Engineer: The target is a DUF460 domain-containing protein from an unclassified nanohaloarchaeon, and its site poses a mixed problem. Greasy helix residues sit among a histidine, an arginine and a glutamate, beside loops with a tyrosine, a proline and another glutamate. A binder must cover the grease without leaving the charges unanswered. Ours is a nanobody, and both chains are numbered sequentially, not by an antibody scheme.

Target sequence: MNEKPLIIGIDPGNTSAVAALNLNGETEFLISRKEFSHHEIIRIIVENGYPLVIAADREEIPSTVNKIASSLGAKKFTPENDLSRRRKDKLGKGDNSHEKDAYASALHAYKSLSKQIRKINSRAETDSEKLDVARKHLLKT

Starting nanobody: QVQLQESGGGLVQAGGSLRLSCAASGSNFSNALMGWYRQAPGKQREFVAISRGSINIPAGSVKGRFTISRDNAKNTVYLQMNSLEPEDTAVYYCNVFFNGRDYWGQGTQVTVSA

Predicted structure:
């Protein structure tokens, strides 16, 4: 069974959004929901693949994002400085500001980890092989 | 009609082990997401582990001590809990997500004494 590695961005709030990119930077899903529970967020992530990275758009990780990343054992990614509104508008994709912010978080993490991702892609073909490489080279921080 | 039956809870001393079982009936659940949550008195329900196909993810707080597994022929998901600590004391709930709907067990008590 394929275990598609995912780079996840989460924008928490009364309306939360979750974005998932694969290791080629392609969108696997992008969804927002009012009162989006932790259980529901965990479920949609695991339905669609394996959460390698969970990212936020702020240097200090929001407590909700931190809890979900810790629950799933994912690598936590935060930018060196809070992503500005202008930066999020440039990177963002989606039907509303929450989805755009979640997507910007995922895409920023993807770009920031590009060297490690290229290494994974060059050493592995299948999703299962990519997870094995990622466990050795990405998740050991 | 989907029904979940948890079993395997009880009282155990710190350092001990328990194995929880959740048998699902009313359909074929081989493609379902199955998992475990727990709730201690006065606390919110928290994620413990989830399984989908070959993907098995224990929560970070229990990784290395708890293992989720499943037997699709029996429509049953298991939680093997080793090196139990008093902080693991809670009601443990089975969760199955199937055909767009969440189903929850009634819960089984796990009590870990010092």
């Amino acid at each position: 069974m394929n275990e598609k590695p995912l780079i996840i961005g989460i924008d928490p709030g009364n309306t939360s959004a979750v974005a998932a990119l694969n290791l080629n930077g392609e969108t696997e899903f992008l969804i927002s929901r009012k009162e989006f529970s932790h259980h529901e967020i965990i479920r949609i992530i695991v339905e669609n693949g394996y959460p390698l990275v969970i990212a936020a758009d702020r240097e200090e990780i929001p407590s909700t994002v931190n809890k979900i990343a810790s629950s799933l054992g994912a690598k936590k990614f935060t930018p060196e400085n809070d992503l500005s509104r202008r930066r999020k508008d440039k990177l963002g994709k989606g039907d509303n500001s929450h989805e755009k912010d979640a997507y910007a978080s995922a895409l920023h993490a993807y770009k920031s980890l590009s060297k490690q991702i290229r290494k994974i892609n060059s050493r592995a073909e299948t999703d299962s092989e990519k997870l094995d490489v990622a466990r050795k080279h990405l998740l050991k921080t | 009609q989907v029904q979940l039956q948890e079993s395997g809870g009880g009282l155990v001393q710190a350092g001990g082990s328990l194995r929880l079982s959740c048998a699902a009936s009313g359909s074929n659940f081989s493609n379902a997401l199955m998992g475990w949550y727990r709730q201690a008195p006065g606390k919110q329900r928290e994620f413990v582990a989830i399984s989908r196909g070959s993907i098995n993810i224990p929560a970070g707080s229990v990784k290395g001590r708890f293992t989720i597994s499943r037997d699709n022929a029996k429509n049953t998901v298991y939680l093997q809990m080793n090196s139990l600590e008093p902080e693991d004391t809670a009601v443990y709930y089975c969760n199955v997500f199937f055909n767009g709907r969440d189903y929850w067990g009634q819960g089984t008590q796990v009590t870990v004494s010092a």

What holds the starting complex together?

Analyst: Structures and effects on binding alike are computed scores and models here, not laboratory measurements. In the model, the binder's Leu33, in CDR1, packs on the target's Arg43, Val46 and Glu47. From CDR2, Ile50 and Arg52 cover Val46, Ser54 hydrogen-bonds to Glu3, and Ile57 packs on Tyr50, Pro51 and Leu72. In CDR3, Phe97 lies on Arg43 and Asp102 hydrogen-bonds to His39. Framework residues Tyr37, Phe47 and Trp104 add packing.

Engineer: The first step is Ala59→Asn, at the end of CDR2. What does it do to binding?

Analyst: Predicted binding improves, so Asn59 is carried forward. The binder's Ala59 made only slight contact with the target's Ser70 and Ser71. Asn59 packs on Ser71 and hydrogen-bonds to it. A polar side chain probably suits this serine better than a small methyl group.

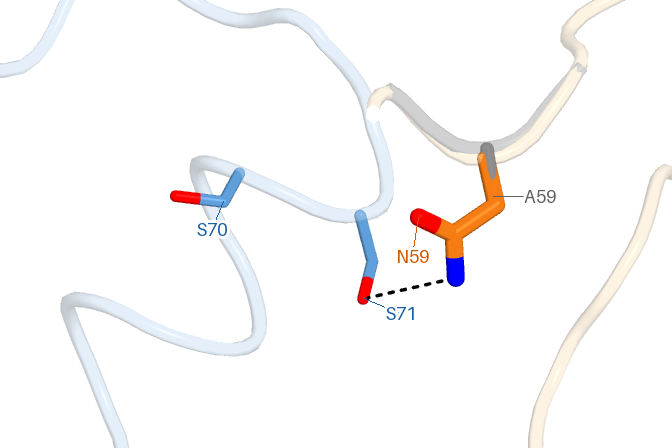
Ala59→Asn near the target's Ser70 and Ser71, with the old side chain gray, the new one orange and the target's residues blue. Throughout, dashed lines are the polar contacts of just the one model drawn; a bond that most other predictions lack is treated as absent in the text.

Engineer: Next is Arg52→Val, in the middle of CDR2. How does it compare with the best design so far?

Analyst: It probably underperforms it by a wide margin, so Arg52 stays. The binder's Arg52 packs on the target's Asn2, Val46 and Glu47; with Val52, the model has no placement it trusts. Valine is shorter and uncharged, so it likely gives up the attraction to Glu47.

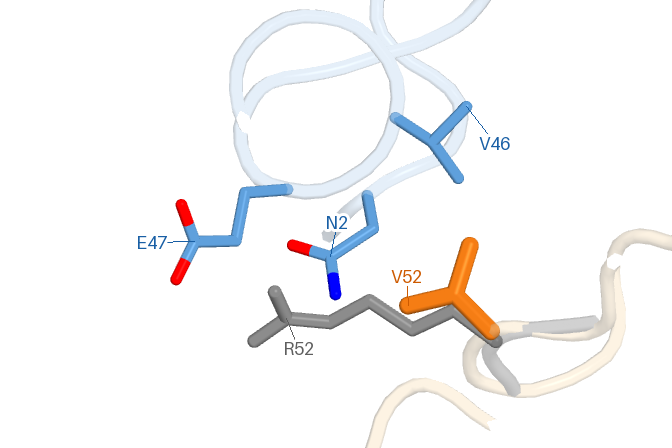
Arg52→Val laid onto the earlier design's pose, with the target's Asn2, Val46 and Glu47.

Engineer: This step joins CDR2 and CDR3: Asn59→Leu/Asn95→Arg/Phe97→Trp. Is the binder likely to be stickier?

Analyst: No, it is likely much less sticky, and none of the three edits is kept. Before, Asn59 bonded to the target's Ser71, Asn95 lightly touched His39 and Phe97 packed on Arg43. Afterwards none of these contacts can be placed reliably. Leu59 cannot hydrogen-bond through its side chain, which may contribute, but the edits are not separated here.

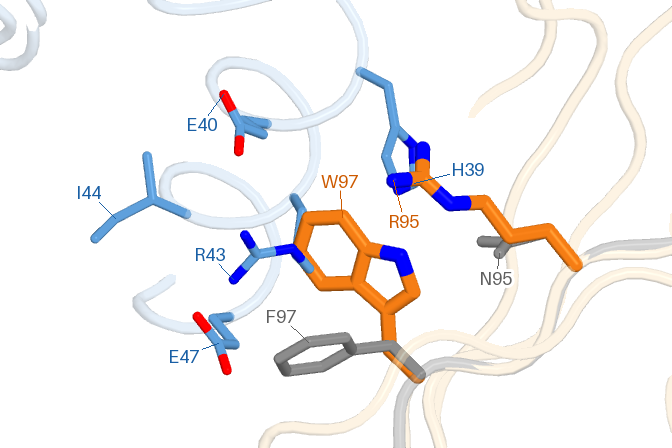
Asn95→Arg and Phe97→Trp laid onto the earlier design's pose, with the target's His39, Glu40, Arg43, Ile44 and Glu47.

Engineer: Three CDR2 edits come together: Arg52→Lys/Ser54→Tyr/Ile55→Leu. Which way does affinity shift?

Analyst: Downward; predicted affinity drops sharply, and the best design so far is unchanged. Lys52 touches the target's Val46 and Glu47 only lightly. Tyr54 moves onto Met1, losing Ser54's hydrogen bond to Glu3, and Leu55 keeps Glu3 but loses Asn2 and Tyr50. Elsewhere, the binder's Asp102 gains a salt bridge with Arg43 and Ile57 reaches Val46, while Ile50 loses Val46 and Ile57 loses Pro51. The weakened loop contacts probably outweigh the gains, though no single edit can be blamed.

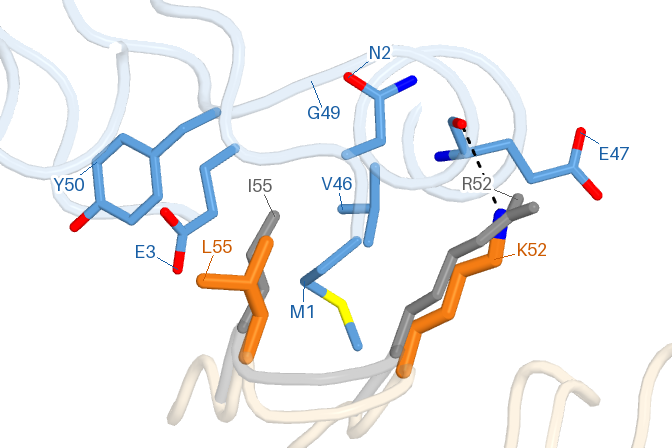
Arg52→Lys and Ile55→Leu beside the target's Met1, Asn2, Glu3, Val46, Glu47, Gly49 and Tyr50.

Engineer: Back to one position in CDR2: Arg52→Tyr. What is the effect on binding?

Analyst: Predicted binding suffers badly, and Arg52 remains. Its packing on the target's Asn2, Val46 and Glu47 gives way to an arrangement the model cannot settle. Tyrosine is large, but it lacks the positive charge that probably helps beside Glu47.

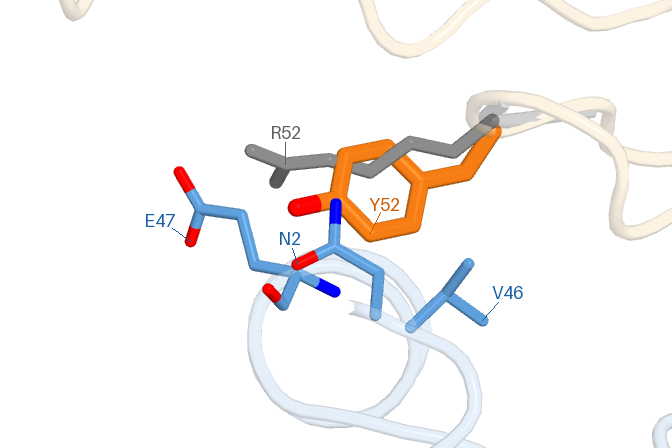
Arg52→Tyr laid onto the earlier design's pose, with the target's Asn2, Val46 and Glu47.

Engineer: And Arg52→Thr, a small polar residue at the same place?

Analyst: It probably underperforms the best design so far, again by a wide margin, so it is dropped. Arg52's contacts with the target's Asn2, Val46 and Glu47 have no dependable replacement. Threonine can hydrogen-bond, but it is short and neutral, which likely leaves Glu47 unanswered.

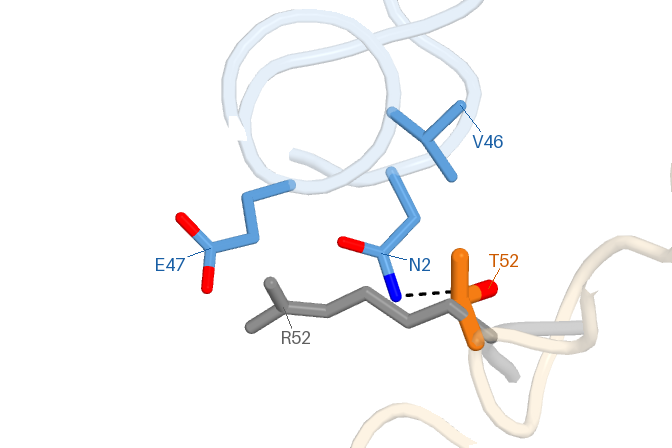
Arg52→Thr beside the target's Asn2, Val46 and Glu47.

Engineer: This step spans CDR1 and CDR2: Leu33→Lys/Arg52→Leu/Asn59→Ile. Does it make the binder stickier?

Analyst: No, likely far less sticky, and all three edits are set aside. The best design so far has Leu33 on the target's Arg43, Val46 and Glu47, Arg52 on Asn2, Val46 and Glu47, and Asn59 bonded to Ser71. The model can't confidently position any of the replacements. Lys33 would put a positive charge near Arg43, a plausible handicap, but the step doesn't isolate it.

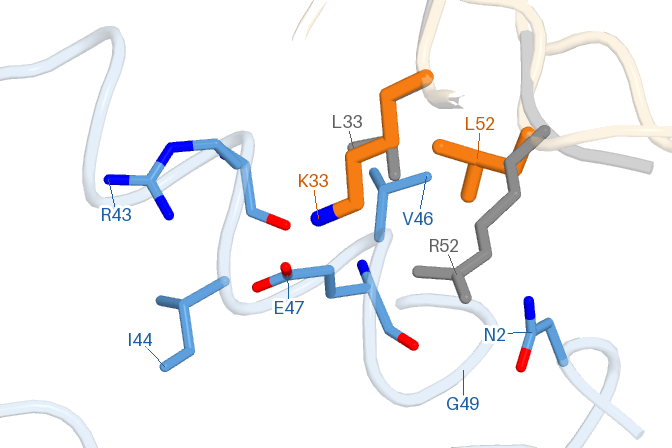
Leu33→Lys and Arg52→Leu laid onto the earlier design's pose, with the target's Asn2, Arg43, Ile44, Val46, Glu47 and Gly49.

Engineer: Now Ile55→Pro/Ile57→Phe in CDR2 with Asp102→Leu in CDR3. Which direction does affinity take?

Analyst: Downward; affinity is expected to fall steeply, and nothing is carried forward. Ile55 had packed on the target's Asn2, Glu3 and Tyr50, Ile57 on Tyr50, Pro51 and Leu72, and Asp102 had hydrogen-bonded to His39. No trustworthy pose replaces them. Leu102 cannot make Asp102's polar contact, one possible cause among three edits.

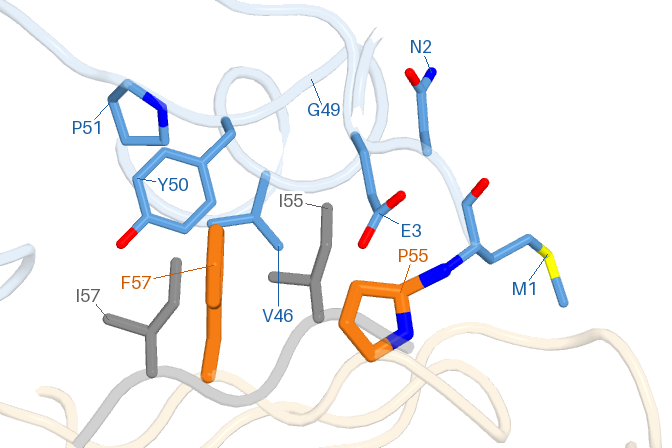
Ile55→Pro and Ile57→Phe beside the target's Met1, Asn2, Glu3, Val46, Gly49, Tyr50 and Pro51.

Engineer: Asn95→Arg in CDR3 now comes alone. What happens to binding?

Analyst: Predicted binding suffers severely, and Asn95 stays. It only brushes the target's His39, yet the Arg95 version yields no reliable pose. A bulky positive side chain close to the target's Arg43 may be repelled. This edit alone is damaging, so the earlier triple containing it says little about Trp97.

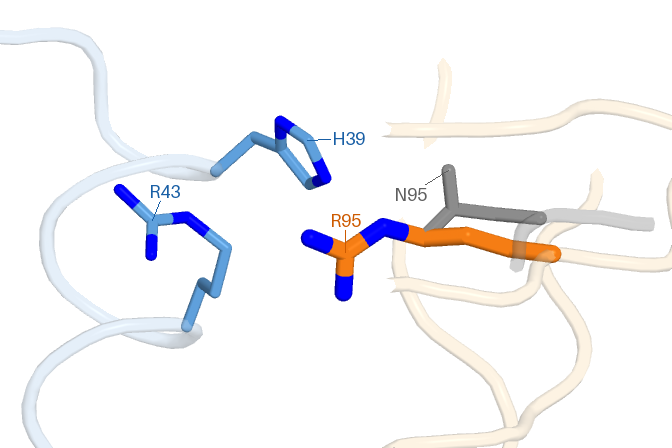
Asn95→Arg beside the target's His39 and Arg43.

Engineer: The next step touches all three CDRs: Leu33→Tyr/Arg52→Lys/Asp102→Asn. How does it fare against the best design so far?

Analyst: It probably underperforms by a wide margin, so the best stands. The whole pose shifts. Tyr33 keeps the target's Arg43 but loses Val46 and Glu47, and Lys52 keeps Asn2 and Glu47 but loses Val46. Asn102 only grazes His39 and Arg43, without Asp102's hydrogen bond to His39, and Asn59 loses its bond to Ser71. Removing Asp102's negative charge near Arg43 may hurt, but the edits are entangled.

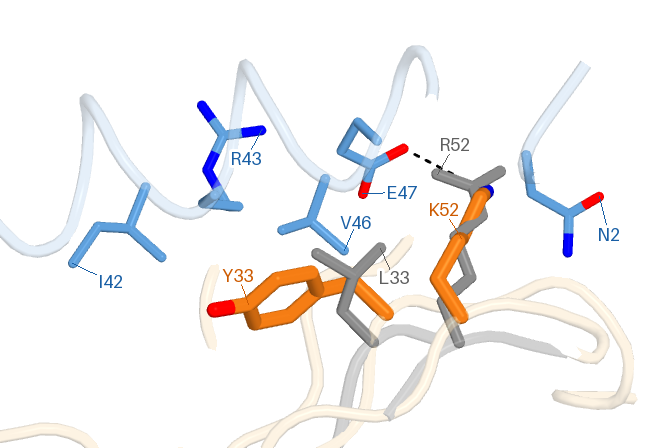
Leu33→Tyr and Arg52→Lys beside the target's Asn2, Ile42, Arg43, Val46 and Glu47.

Engineer: Then Ile57→Gly/Asn59→Thr in CDR2 with Phe97→Lys in CDR3. Stickier?

Analyst: No, likely much less sticky, and the edits are not kept. Ile57's packing on the target's Tyr50, Pro51 and Leu72, Asn59's bond to Ser71 and Phe97's packing on Arg43 all lack a confident successor. Glycine has no side chain to cover that greasy patch, a likely but unisolated part of the loss.

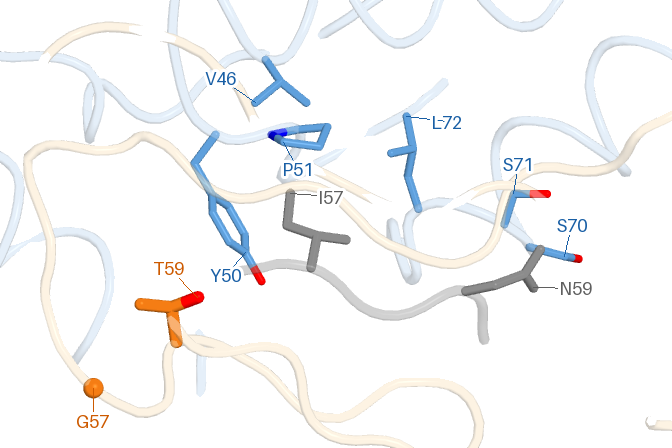
Ile57→Gly and Asn59→Thr laid onto the earlier design's pose, with the target's Val46, Tyr50, Pro51, Ser70, Ser71 and Leu72.

Engineer: Phe97→Leu, in CDR3, swaps one greasy residue for another. Which way does affinity move?

Analyst: Downward; the predicted drop is large, and Phe97 stays. Leu97 still packs on the target's Arg43 and adds Glu47. Asp102 gains a salt bridge with Arg43 but loses its contacts with His39, and Gly60 loses a backbone hydrogen bond to Ser70. Losing the aromatic ring against Arg43 may matter, though the contacts don't fully explain so large a fall.

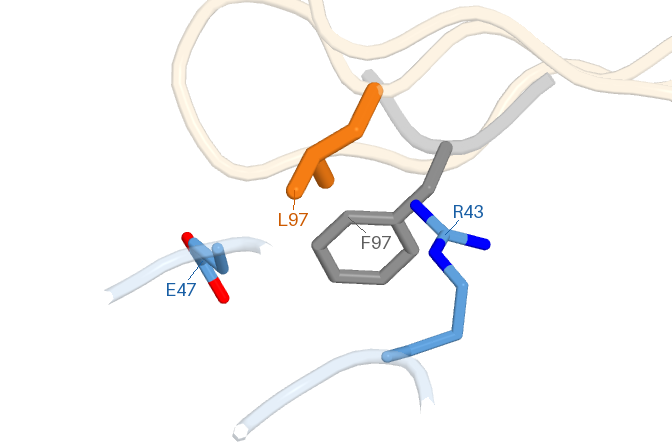
Phe97→Leu beside the target's Arg43 and Glu47.

Engineer: Asn95→Thr returns to a CDR3 position already tried. How is binding affected?

Analyst: Predicted binding improves, and Thr95 joins Asn59 in the best design so far. Thr95 itself touches the target's His39 as lightly as Asn95 did. The visible change is at Asp102, which gains a salt bridge with Arg43 while losing some packing on His39. That attraction may help, but it also appeared in the poor Phe97→Leu model, so it is no guarantee.

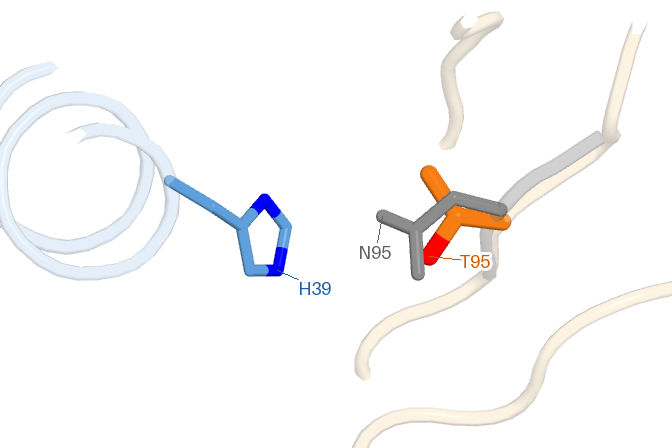
Asn95→Thr beside the target's His39.

Engineer: Now Leu33→Val in CDR1 with Gly53→Leu/Pro58→Val in CDR2. Does this beat the best design so far?

Analyst: It probably outperforms it, and all three edits are carried forward. Val33 packs on the target's Arg43 and Glu47, where Leu33 had covered Arg43 and Val46. Leu53 has no lasting contact, whereas Gly53 grazed Met1; Val58 touches Ser71 as faintly as Pro58 did. Nearby, Ile50 gains Ile42, Ser54 packs on Glu3 and Ile55 reaches Gly49. This wider packing is a plausible reason, but credit cannot be divided among the edits.

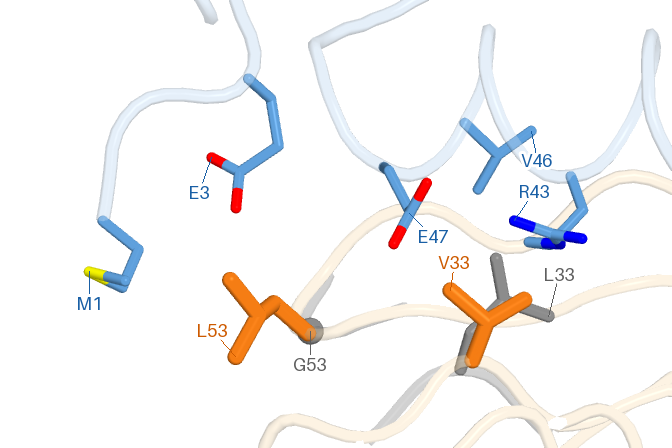
Leu33→Val and Gly53→Leu beside the target's Met1, Glu3, Arg43, Val46 and Glu47.

Engineer: Leu53→Ala trims that new CDR2 side chain. Is the result any stickier?

Analyst: No, stickiness is likely unchanged, and the best design so far keeps Leu53. Leu53 had no steady contact with the target, and Ala53 merely brushes Asn2. With so little touching either way, side-chain size probably counts for little here.

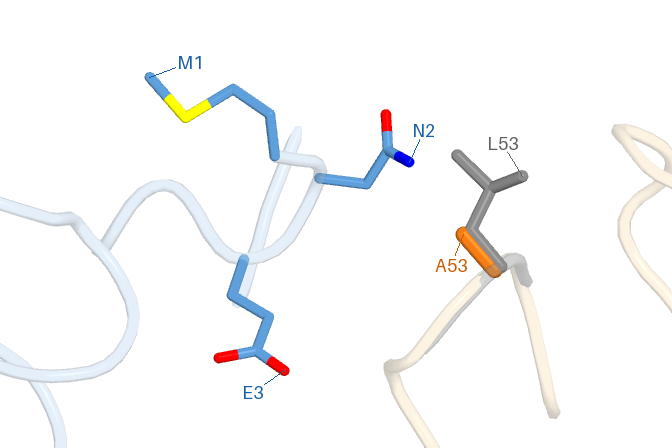
Leu53→Ala beside the target's Met1, Asn2 and Glu3.

Engineer: Ile50→Ala makes a similar cut elsewhere in CDR2. Up or down?

Analyst: Downward; affinity likely drops, and Ile50 stays. Ile50 packs on the target's Ile42 and Val46, while Ala50 keeps only Val46. Val33 also loses Arg43, despite a new backbone hydrogen bond from Gly60 to Ser70 and new packing of Asp102 on His39. The smaller side chain probably covers too little grease.

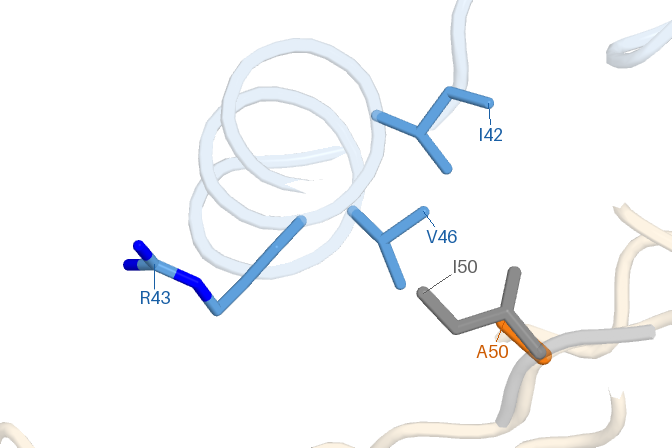
Ile50→Ala beside the target's Ile42, Arg43 and Val46.

Engineer: Phe97→Asp, in CDR3, offers Arg43 a negative charge. What does it do to binding?

Analyst: Predicted binding suffers, and Phe97 remains. Asp97 does form a salt bridge with the target's Arg43, but it also sits close to Glu47, on which Phe97 had packed. Repulsion between those like charges probably offsets the new attraction.

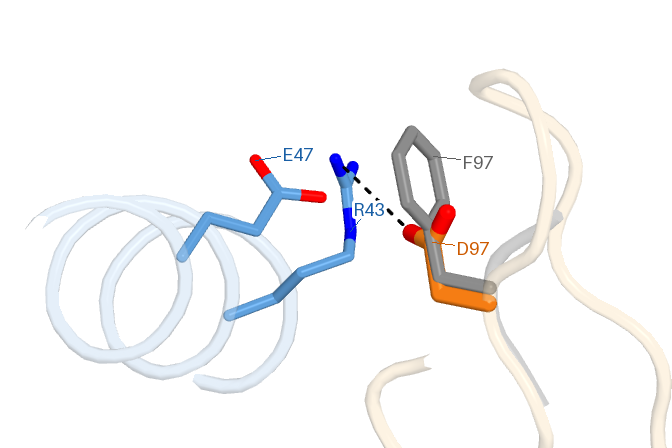
Phe97→Asp beside the target's Arg43 and Glu47.

Engineer: So which design stands as the overall best?

Analyst: The one carrying Leu33→Val, Gly53→Leu, Pro58→Val, Ala59→Asn and Asn95→Thr, predicted to bind far better than the start.

Best design: QVQLQESGGGLVQAGGSLRLSCAASGSNFSNAVMGWYRQAPGKQREFVAISRLSINIVNGSVKGRFTISRDNAKNTVYLQMNSLEPEDTAVYYCTVFFNGRDYWGQGTQVTVSA

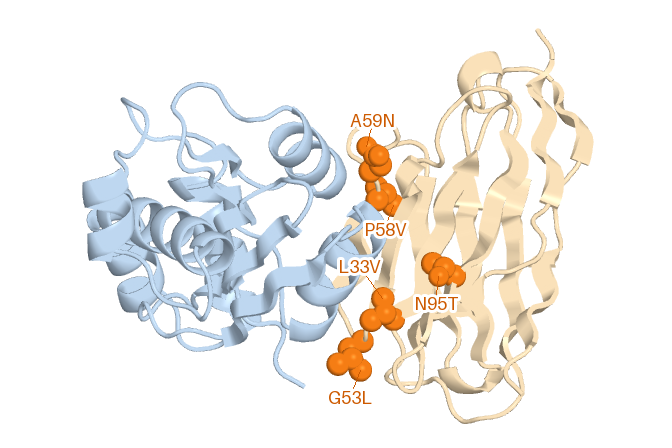
The whole final complex, with the target pale blue, the binder pale orange and the side chains that differ from the start shown as orange spheres.

Engineer: What does this target want from a binder?

Analyst: The predictions favor a long, positive arginine at 52, against Val46 and Glu47. Valine, tyrosine and threonine each fail there alone; lysine fails only in company, so it remains unresolved. They favor a greasy side chain at 50 to cover Ile42 and Val46, and an aromatic one at 97, over Arg43 and Glu47, where leucine and aspartate both lose.

At 59, asparagine beats alanine beside Ser71, though the final model shows packing there rather than the hydrogen bond. At 95, small, neutral threonine is favored and arginine is best avoided. Valine at 33 is compatible with the best result, but was never tested alone. Position 53 tolerates leucine or alanine.

Keeping Ser54 near Glu3, Ile55 and Ile57 over the Tyr50 loop, and Asp102 near His39 and Arg43 looks prudent. Their replacements appeared only in losing combinations, so that advice is tentative. Above all, a new charge should be checked against every charged neighbor, not just the one it is meant to meet.